Substitutions in a minibinder against a DUF3775 protein

The target is a DUF3775 domain-containing protein from Chromatiaceae.

Target sequence: MLHIRLEALCFIIAKAREFQAKEGVVIPESPENPSDDWAMQVLADHGNDYSVREIQDTLAEFNGRQRAELIALMWLGRGDYDIEEWEVAVDDALGDLSVRAAEYLLAHPMVSDYLEEGLIAHGYYCNE

Starting binder sequence: SPEISEEDLQELREIVMELAGIFGPFPLIPLVPHAMRARTRKSLERILKGARRYRDEIIRRLEERGESPKDREILELLEEVIELVEEMIERLQ

Here is the predicted structure of the unmutated complex.
Amino acid sequence: MLHIRLEALCFIIAKAREFQAKEGVVIPESPENPSDDWAMQVLADHGNDYSVREIQDTLAEFNGRQRAELIALMWLGRGDYDIEEWEVAVDDALGDLSVRAAEYLLAHPMVSDYLEEGLIAHGYYCNE
Amino acid sequence: SPEISEEDLQELREIVMELAGIFGPFPLIPLVPHAMRARTRKSLERILKGARRYRDEIIRRLEERGESPKDREILELLEEVIELVEEMIERLQ
């Protein structure tokens, strides 16, 4: 069961798609500091992007479980987990990863498609 | 009788933890928890898919940005994961 409102999920998907469509979005290089790695470089390079800001603001309203569910939703849509493993995927996303959910998600060039596929696996659809 | 050997699982976990030490665990999730829980052919195939995805991305970065000793080390470790998991899957046949 998802604990995020469908409207909020669909907003995030739409904003991620807008961000992904922009020229110059790339996977960041390997970090020199292992604890402040890969995903943080996306936001350092694009921190003023309007779509990124809107996603960050939306996620600021989420609790830790909701942020973990968003990450697990991407993993589900990418095929890293089956729907029967939902609670395991959410548990794997908790902690430091869920605190930095926006940075992590936006480092993935296909994130909007993955989130949408994960949503479909749960039986939900975004209306136009 | 085909079960994944505990020796292979331990080797896989050691390589993945070495990768995590270079990246931090953040970029490799869910590869880390998948390696820790690997017990079946399906779980190995999942790990292989993920490792190949990361390898392809590192290759692309090396081509676009040039040589990086850190990216080369990452690539070598990912290729070790891929080779080990391919052998483990083959032994299950």

Every structure and binding outcome here is a computed prediction, and nothing has been measured.

Q: Binder R37, in helix 2, forms a salt bridge with target D92, and binder E57, in helix 3, rests against target I27. What does R37V+E57D do?

A: It is predicted to diminish binding greatly, and the starting sequence remains the working design. The variant cannot be placed reliably on the target. Valine cannot pair with a carboxylate, which may explain the loss, but E57D could also contribute.

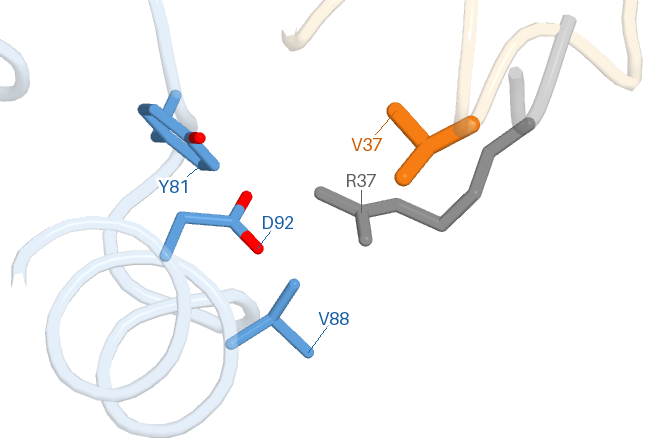
R37V near target Y81, V88 and D92, overlaid on the earlier pose, with the old side chain gray, the new one orange and target residues blue. Here and below, any dashes link polar atoms that lie close in one sampled model; the description keeps to bonds found in a majority of the models.

Q: Binder R46, in helix 3, touches target D80, hydrogen bonds to its backbone and forms salt bridges with target D82 and E85. How does R46S fare?

A: It is inferior by the score, with no dependable binding pose. Serine probably lacks the reach and positive charge that suit this acidic loop.

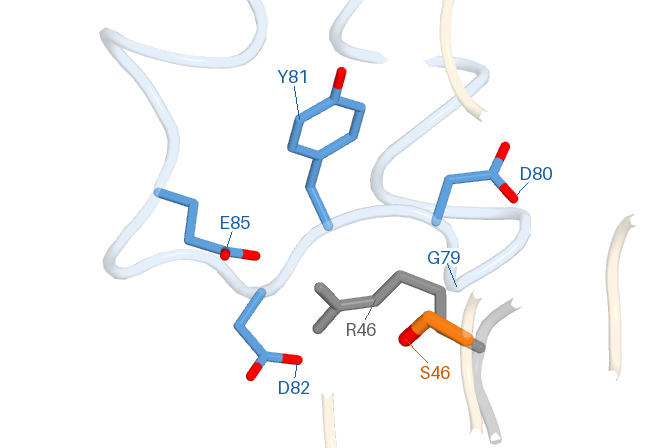
R46S beside target D80, D82 and E85.

Q: In binder helix 1, Q10 has no consistent target contact, while F23 lies against target W38. What follows from Q10E+F23Y?

A: The pair is predicted to boost binding and enters the working design. E10 still has no regular partner, and Y23 only grazes target S30 and P31. These contacts do not explain the gain.

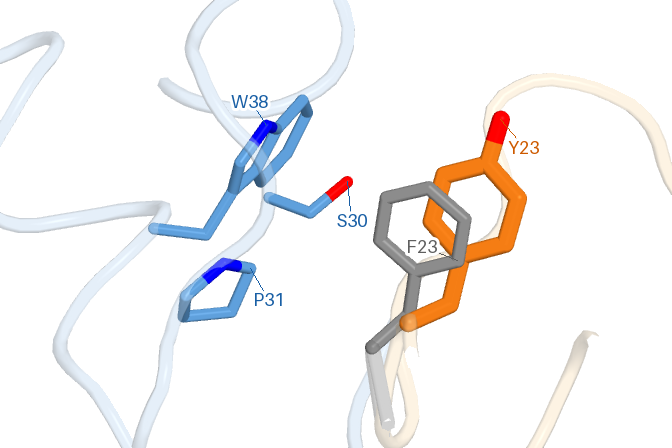
F23Y with target S30, P31 and W38.

Q: Binder P33, in helix 2, sits against target D92. What is the effect of P33A?

A: The variant is superior by the score and becomes the working design. A33 just brushes target Y81 and D92. Binder I29 gains contact with target D92, while binder F26 and H34 lose their packing against target R100 and D80, respectively. Alanine may simply suit the helix better than proline.

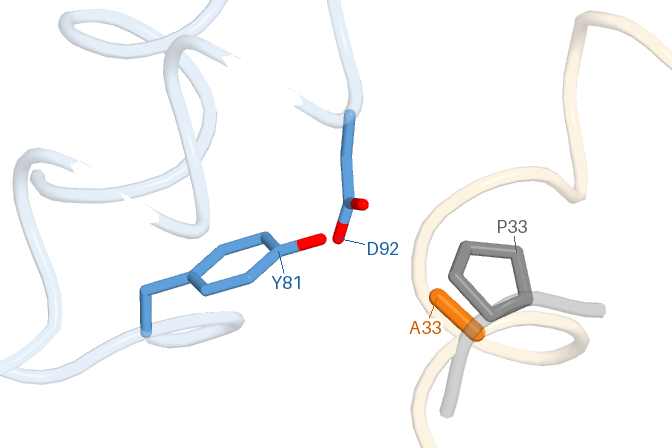
P33A near target Y81 and D92.

Q: Binder R61, in helix 3, hydrogen bonds to the backbone of target P28 and touches target E29. What happens with R61P?

A: It is predicted to diminish binding and is set aside. Binder P61 and L62 now meet target I27 in place of binder E57, and binder R65 loses its salt bridge to target E29. Proline, which lacks a backbone NH, may distort this stretch of helix.

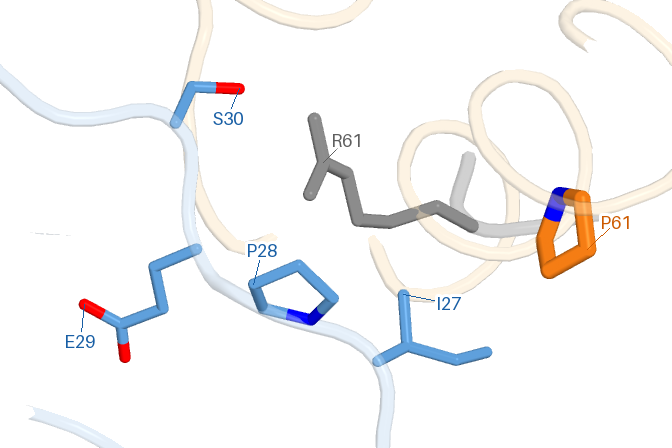
R61P beside target I27, P28, E29 and S30.

Q: Binder P30, in helix 2, nestles among target W75, D80 and Y81, while binder R46 touches D80 and pairs with target D82 and E85. What about P30A+R46E?

A: This is far inferior by the score, and its pose is uncertain. Glutamate is likely repelled by the acidic loop, and alanine offers the aromatic rings less surface, but the trial cannot separate these effects.

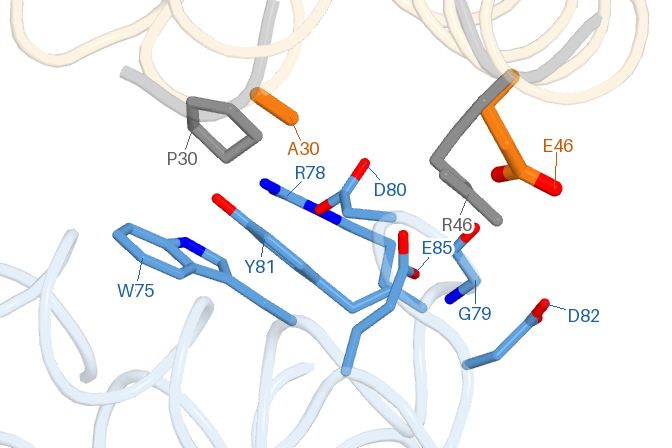
P30A+R46E overlaid on the earlier pose, near target W75, D80, Y81, D82 and E85.

Q: Binder I29, in helix 2, contacts target W75, D92 and L97. How does I29K compare?

A: It is about level by the score, so I29 stays. K29 keeps the W75 and L97 contacts and hydrogen bonds to the D92 backbone, while binder E57 loses target I27. Lysine's hydrocarbon stem can plausibly stand in for isoleucine.

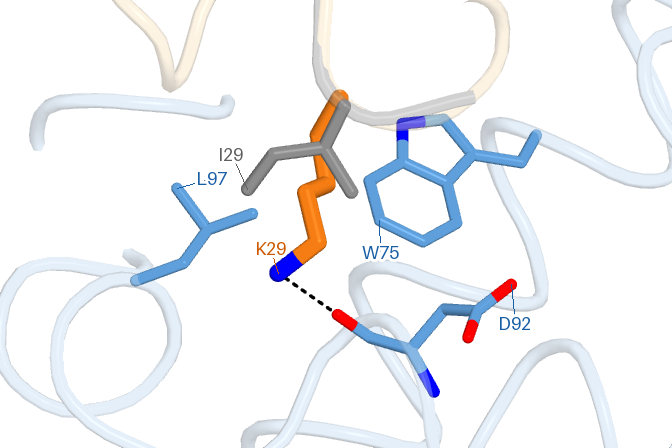
I29K with target W75, D92 and L97.

Q: Binder P30 lies against target W75, D80 and Y81, and binder R61 engages target P28 and E29. What does P30Q+R61M do?

A: The pair is predicted to diminish binding sharply, leaving no trustworthy pose. A longer, polar glutamine may fit poorly against the aromatic rings, though R61M is not ruled out.

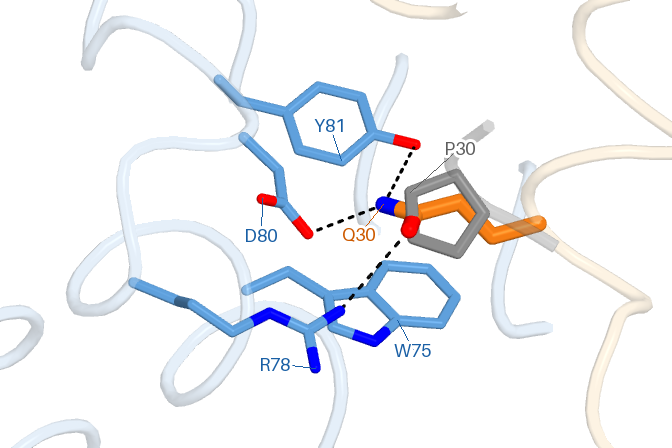
P30Q among target W75, R78, D80 and Y81.

Q: In binder helix 3, G50 has no lasting target contact and Y54 only skims target R78. How does G50M+Y54H fare?

A: It is superior by the score, and both substitutions join the working design. M50 rests against target D80, while H54 has no consistent partner. Binder F26 gains contact with target Y104, and binder R61 hydrogen bonds to target S30. Methionine may fill a gap and steady the helix, but neither substitution is tested alone.

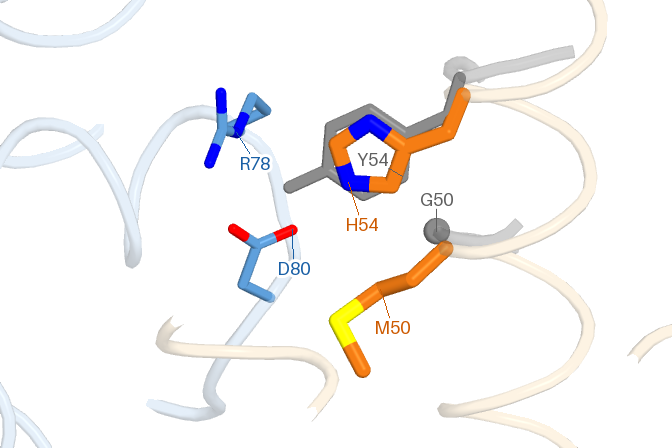
G50M+Y54H near target R78 and D80.

Q: Binder H34, in helix 2, hydrogen bonds to the backbone of target D80 and leans on target Y81. What comes of H34R?

A: It is predicted to diminish binding. R34 keeps the hydrogen bond and adds a salt bridge to target E85, but gives up Y81. Binder K70 gains target E32, while binder F26 loses target Y104 and binder R65 loses its bond to target I27. The fit of histidine against Y81 may be worth more than an extra charge pair.

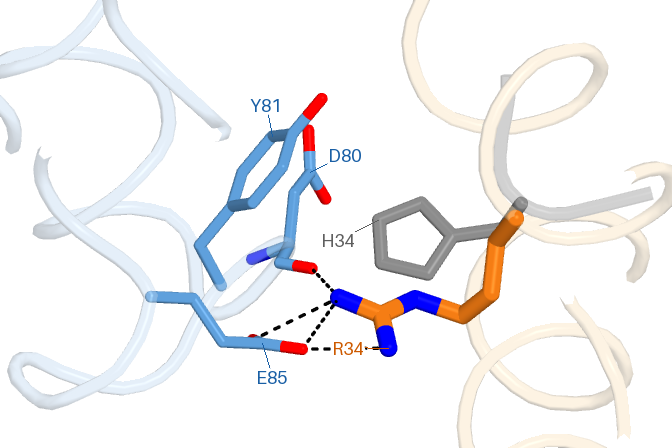
H34R beside target D80, Y81 and E85.

Q: Binder P30 meets target W75, D80 and Y81, and binder R37 pairs with target D92. What is the effect of P30T+R37F?

A: By the score it is far inferior, and no reliable pose emerges. Phenylalanine cannot form the salt bridge, and threonine may fit the aromatic patch less well than proline. Either could be responsible.

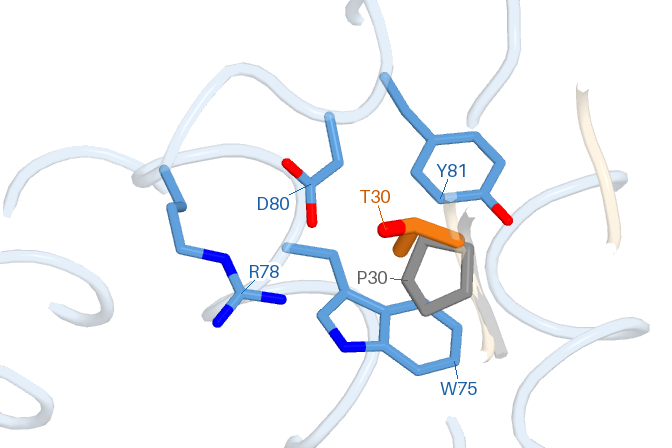
P30T overlaid on the earlier pose, with target W75, R78, D80 and Y81.

Q: Binder R46 engages target D80, D82 and E85, and binder M50 also touches D80. What happens with R46S+M50E?

A: It is predicted to diminish binding greatly. S46 scarcely reaches D80 and makes no salt bridges, while E50 puts a negative charge near D80. Lost attraction and new repulsion probably add up.

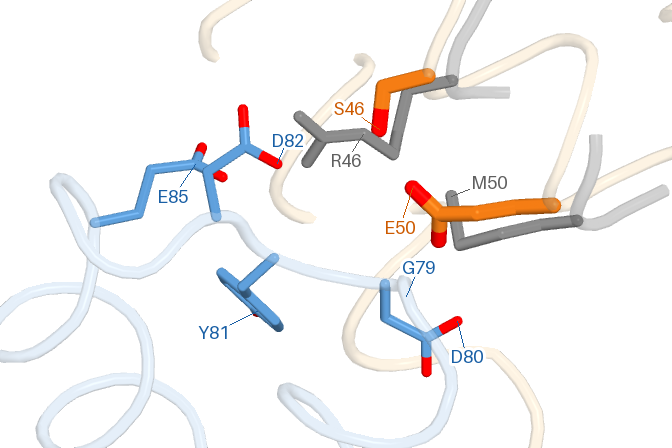
R46S+M50E beside target D80, D82 and E85.

Q: Binder H34 contacts target D80 and Y81, and binder K70, in helix 4, hydrogen bonds to the backbone of target P31. How does H34M+K70N compare?

A: It is far inferior by the score. M34 keeps Y81 but loses the D80 hydrogen bond, and N70 has no stable partner. Binder R46 stops packing against D80, and binder R61 and R65 lose hydrogen bonds to target S30 and I27. The cost may be spread over both target loops.

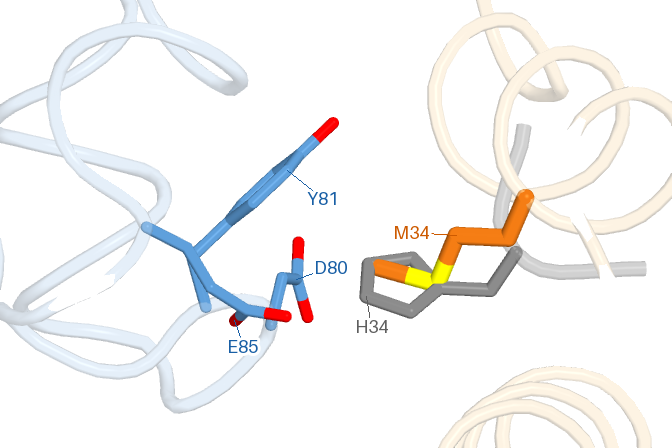
H34M with target D80, Y81 and E85.

Q: Binder I29 touches target W75 and L97, and binder R61 hydrogen bonds to target S30. What follows from I29V+R61I?

A: Predicted binding is essentially unchanged, and the working design stands. V29 keeps both contacts, while I61 lightly touches target S30, E32 and N33. The R61 hydrogen bond seems dispensable, suggesting that the earlier cost of R61P comes from proline itself.

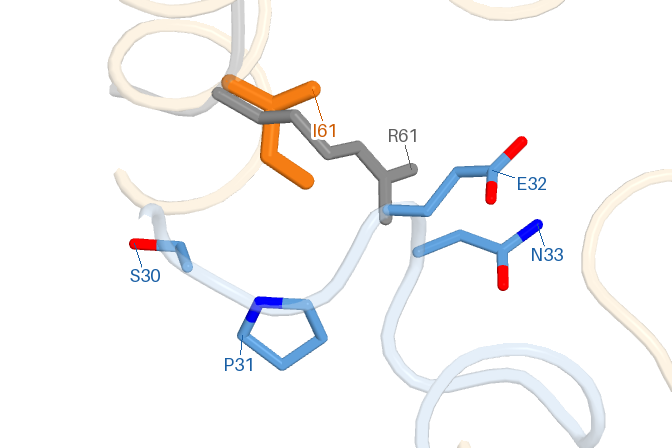
R61I near target S30, P31, E32 and N33, with the old binder overlaid on the new pose.

Q: Binder I29 sits against target W75 and L97. Binder R65, in helix 3, forms a salt bridge with target E29 and hydrogen bonds to the backbone of target I27. What does I29F+R65L do?

A: The pair is inferior by the score. F29 keeps W75 but trades L97 for target D92, binder P30 loses target Y81, and L65 only grazes E29. The bulky ring, the lost polar contacts or both may account for this.

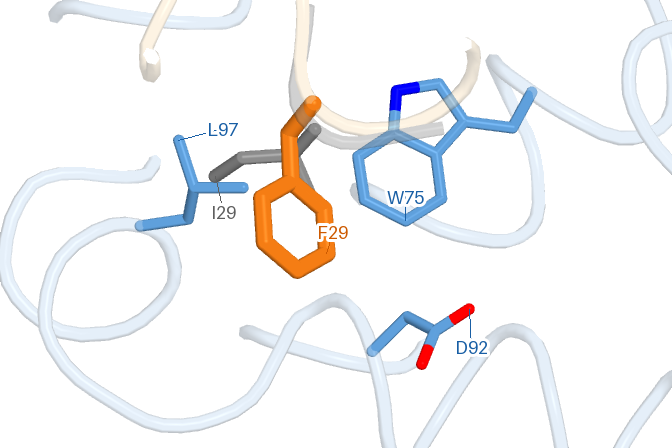
I29F with target W75, D92 and L97.

Q: Binder P27, in a loop, rests on target W38, and binder M50 on target D80. What about P27Y+M50H?

A: It is predicted to diminish binding markedly. Y27 still contacts W38, and H50 both touches and hydrogen bonds to D80, so the contacts leave the drop unexplained. Losing proline's rigidity in the loop is one possibility.

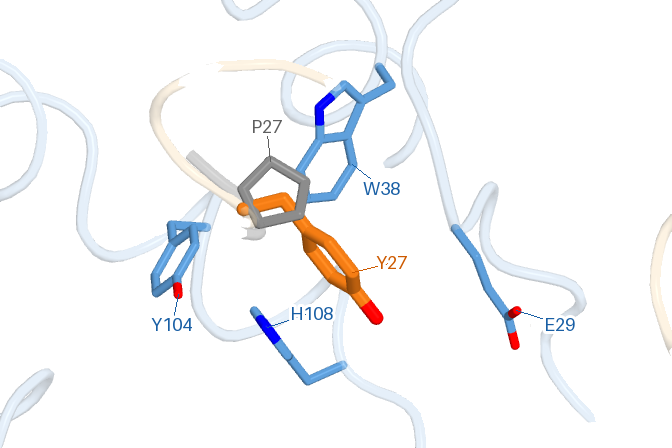
P27Y near target E29, W38, Y104 and H108.

Q: Binder H34 engages target D80 and Y81. Binder R53, in helix 3, forms a salt bridge with D80 and lies against target R78 despite their like charges. How does H34N+R53I fare?

A: It is far inferior by the score. N34 hardly reaches D80 and Y81, and I53 keeps R78 without the salt bridge. Binder F26 loses target D96, and binder R65 its bond to target I27. A weaker hold around D80 probably outweighs any relief of repulsion.

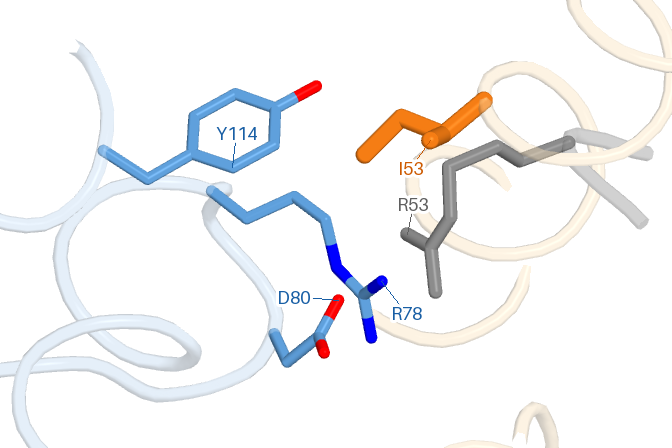
R53I beside target R78, D80 and Y114.

The best design overall carries Q10E+F23Y+P33A+G50M+Y54H. It is far superior to the start by the score, and its interface is predicted with confidence.

Final binder sequence: SPEISEEDLEELREIVMELAGIYGPFPLIPLVAHAMRARTRKSLERILKMARRHRDEIIRRLEERGESPKDREILELLEEVIELVEEMIERLQ

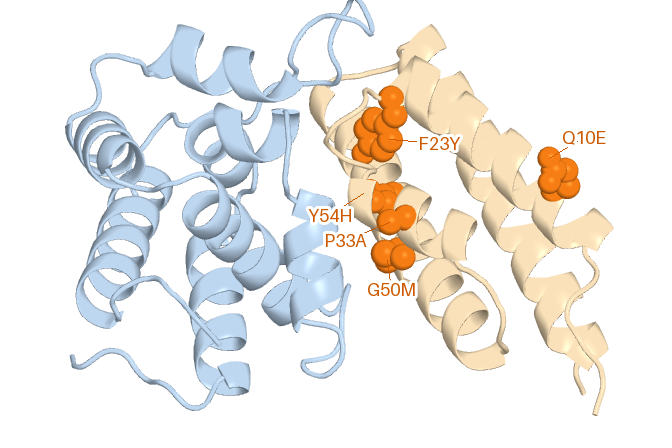
The final complex, with the target pale blue, the binder pale orange and side chains that differ from the start as orange spheres.

The predictions favor a binder that meets this target's acidic residues with long, positive side chains. Binder R37 pairs with target D92, binder K42 and R46 with target D82, R46 also with target E85, binder R53 with target D80, and binder R65 with target E29. Of these, only R46 is tested alone.

They also favor nonpolar packing by binder F26 near target L97 and Y104, binder P27 on target W38, and binder I29 and P30 around target W75. At binder position 34, histidine is the only residue tried that both hydrogen bonds to the target D80 backbone and lies against target Y81. In the binder, alanine is preferred to proline at 33, Q10E+F23Y and G50M+Y54H are favored as pairs, and there is room for lysine or valine at 29 and isoleucine at 61.

The predictions argue against shortening binder R46, replacing H34 or putting proline at 61. On the evidence of paired substitutions, they also disfavor replacing binder P30 or R37, and placing acidic side chains opposite target D80, D82 and E85.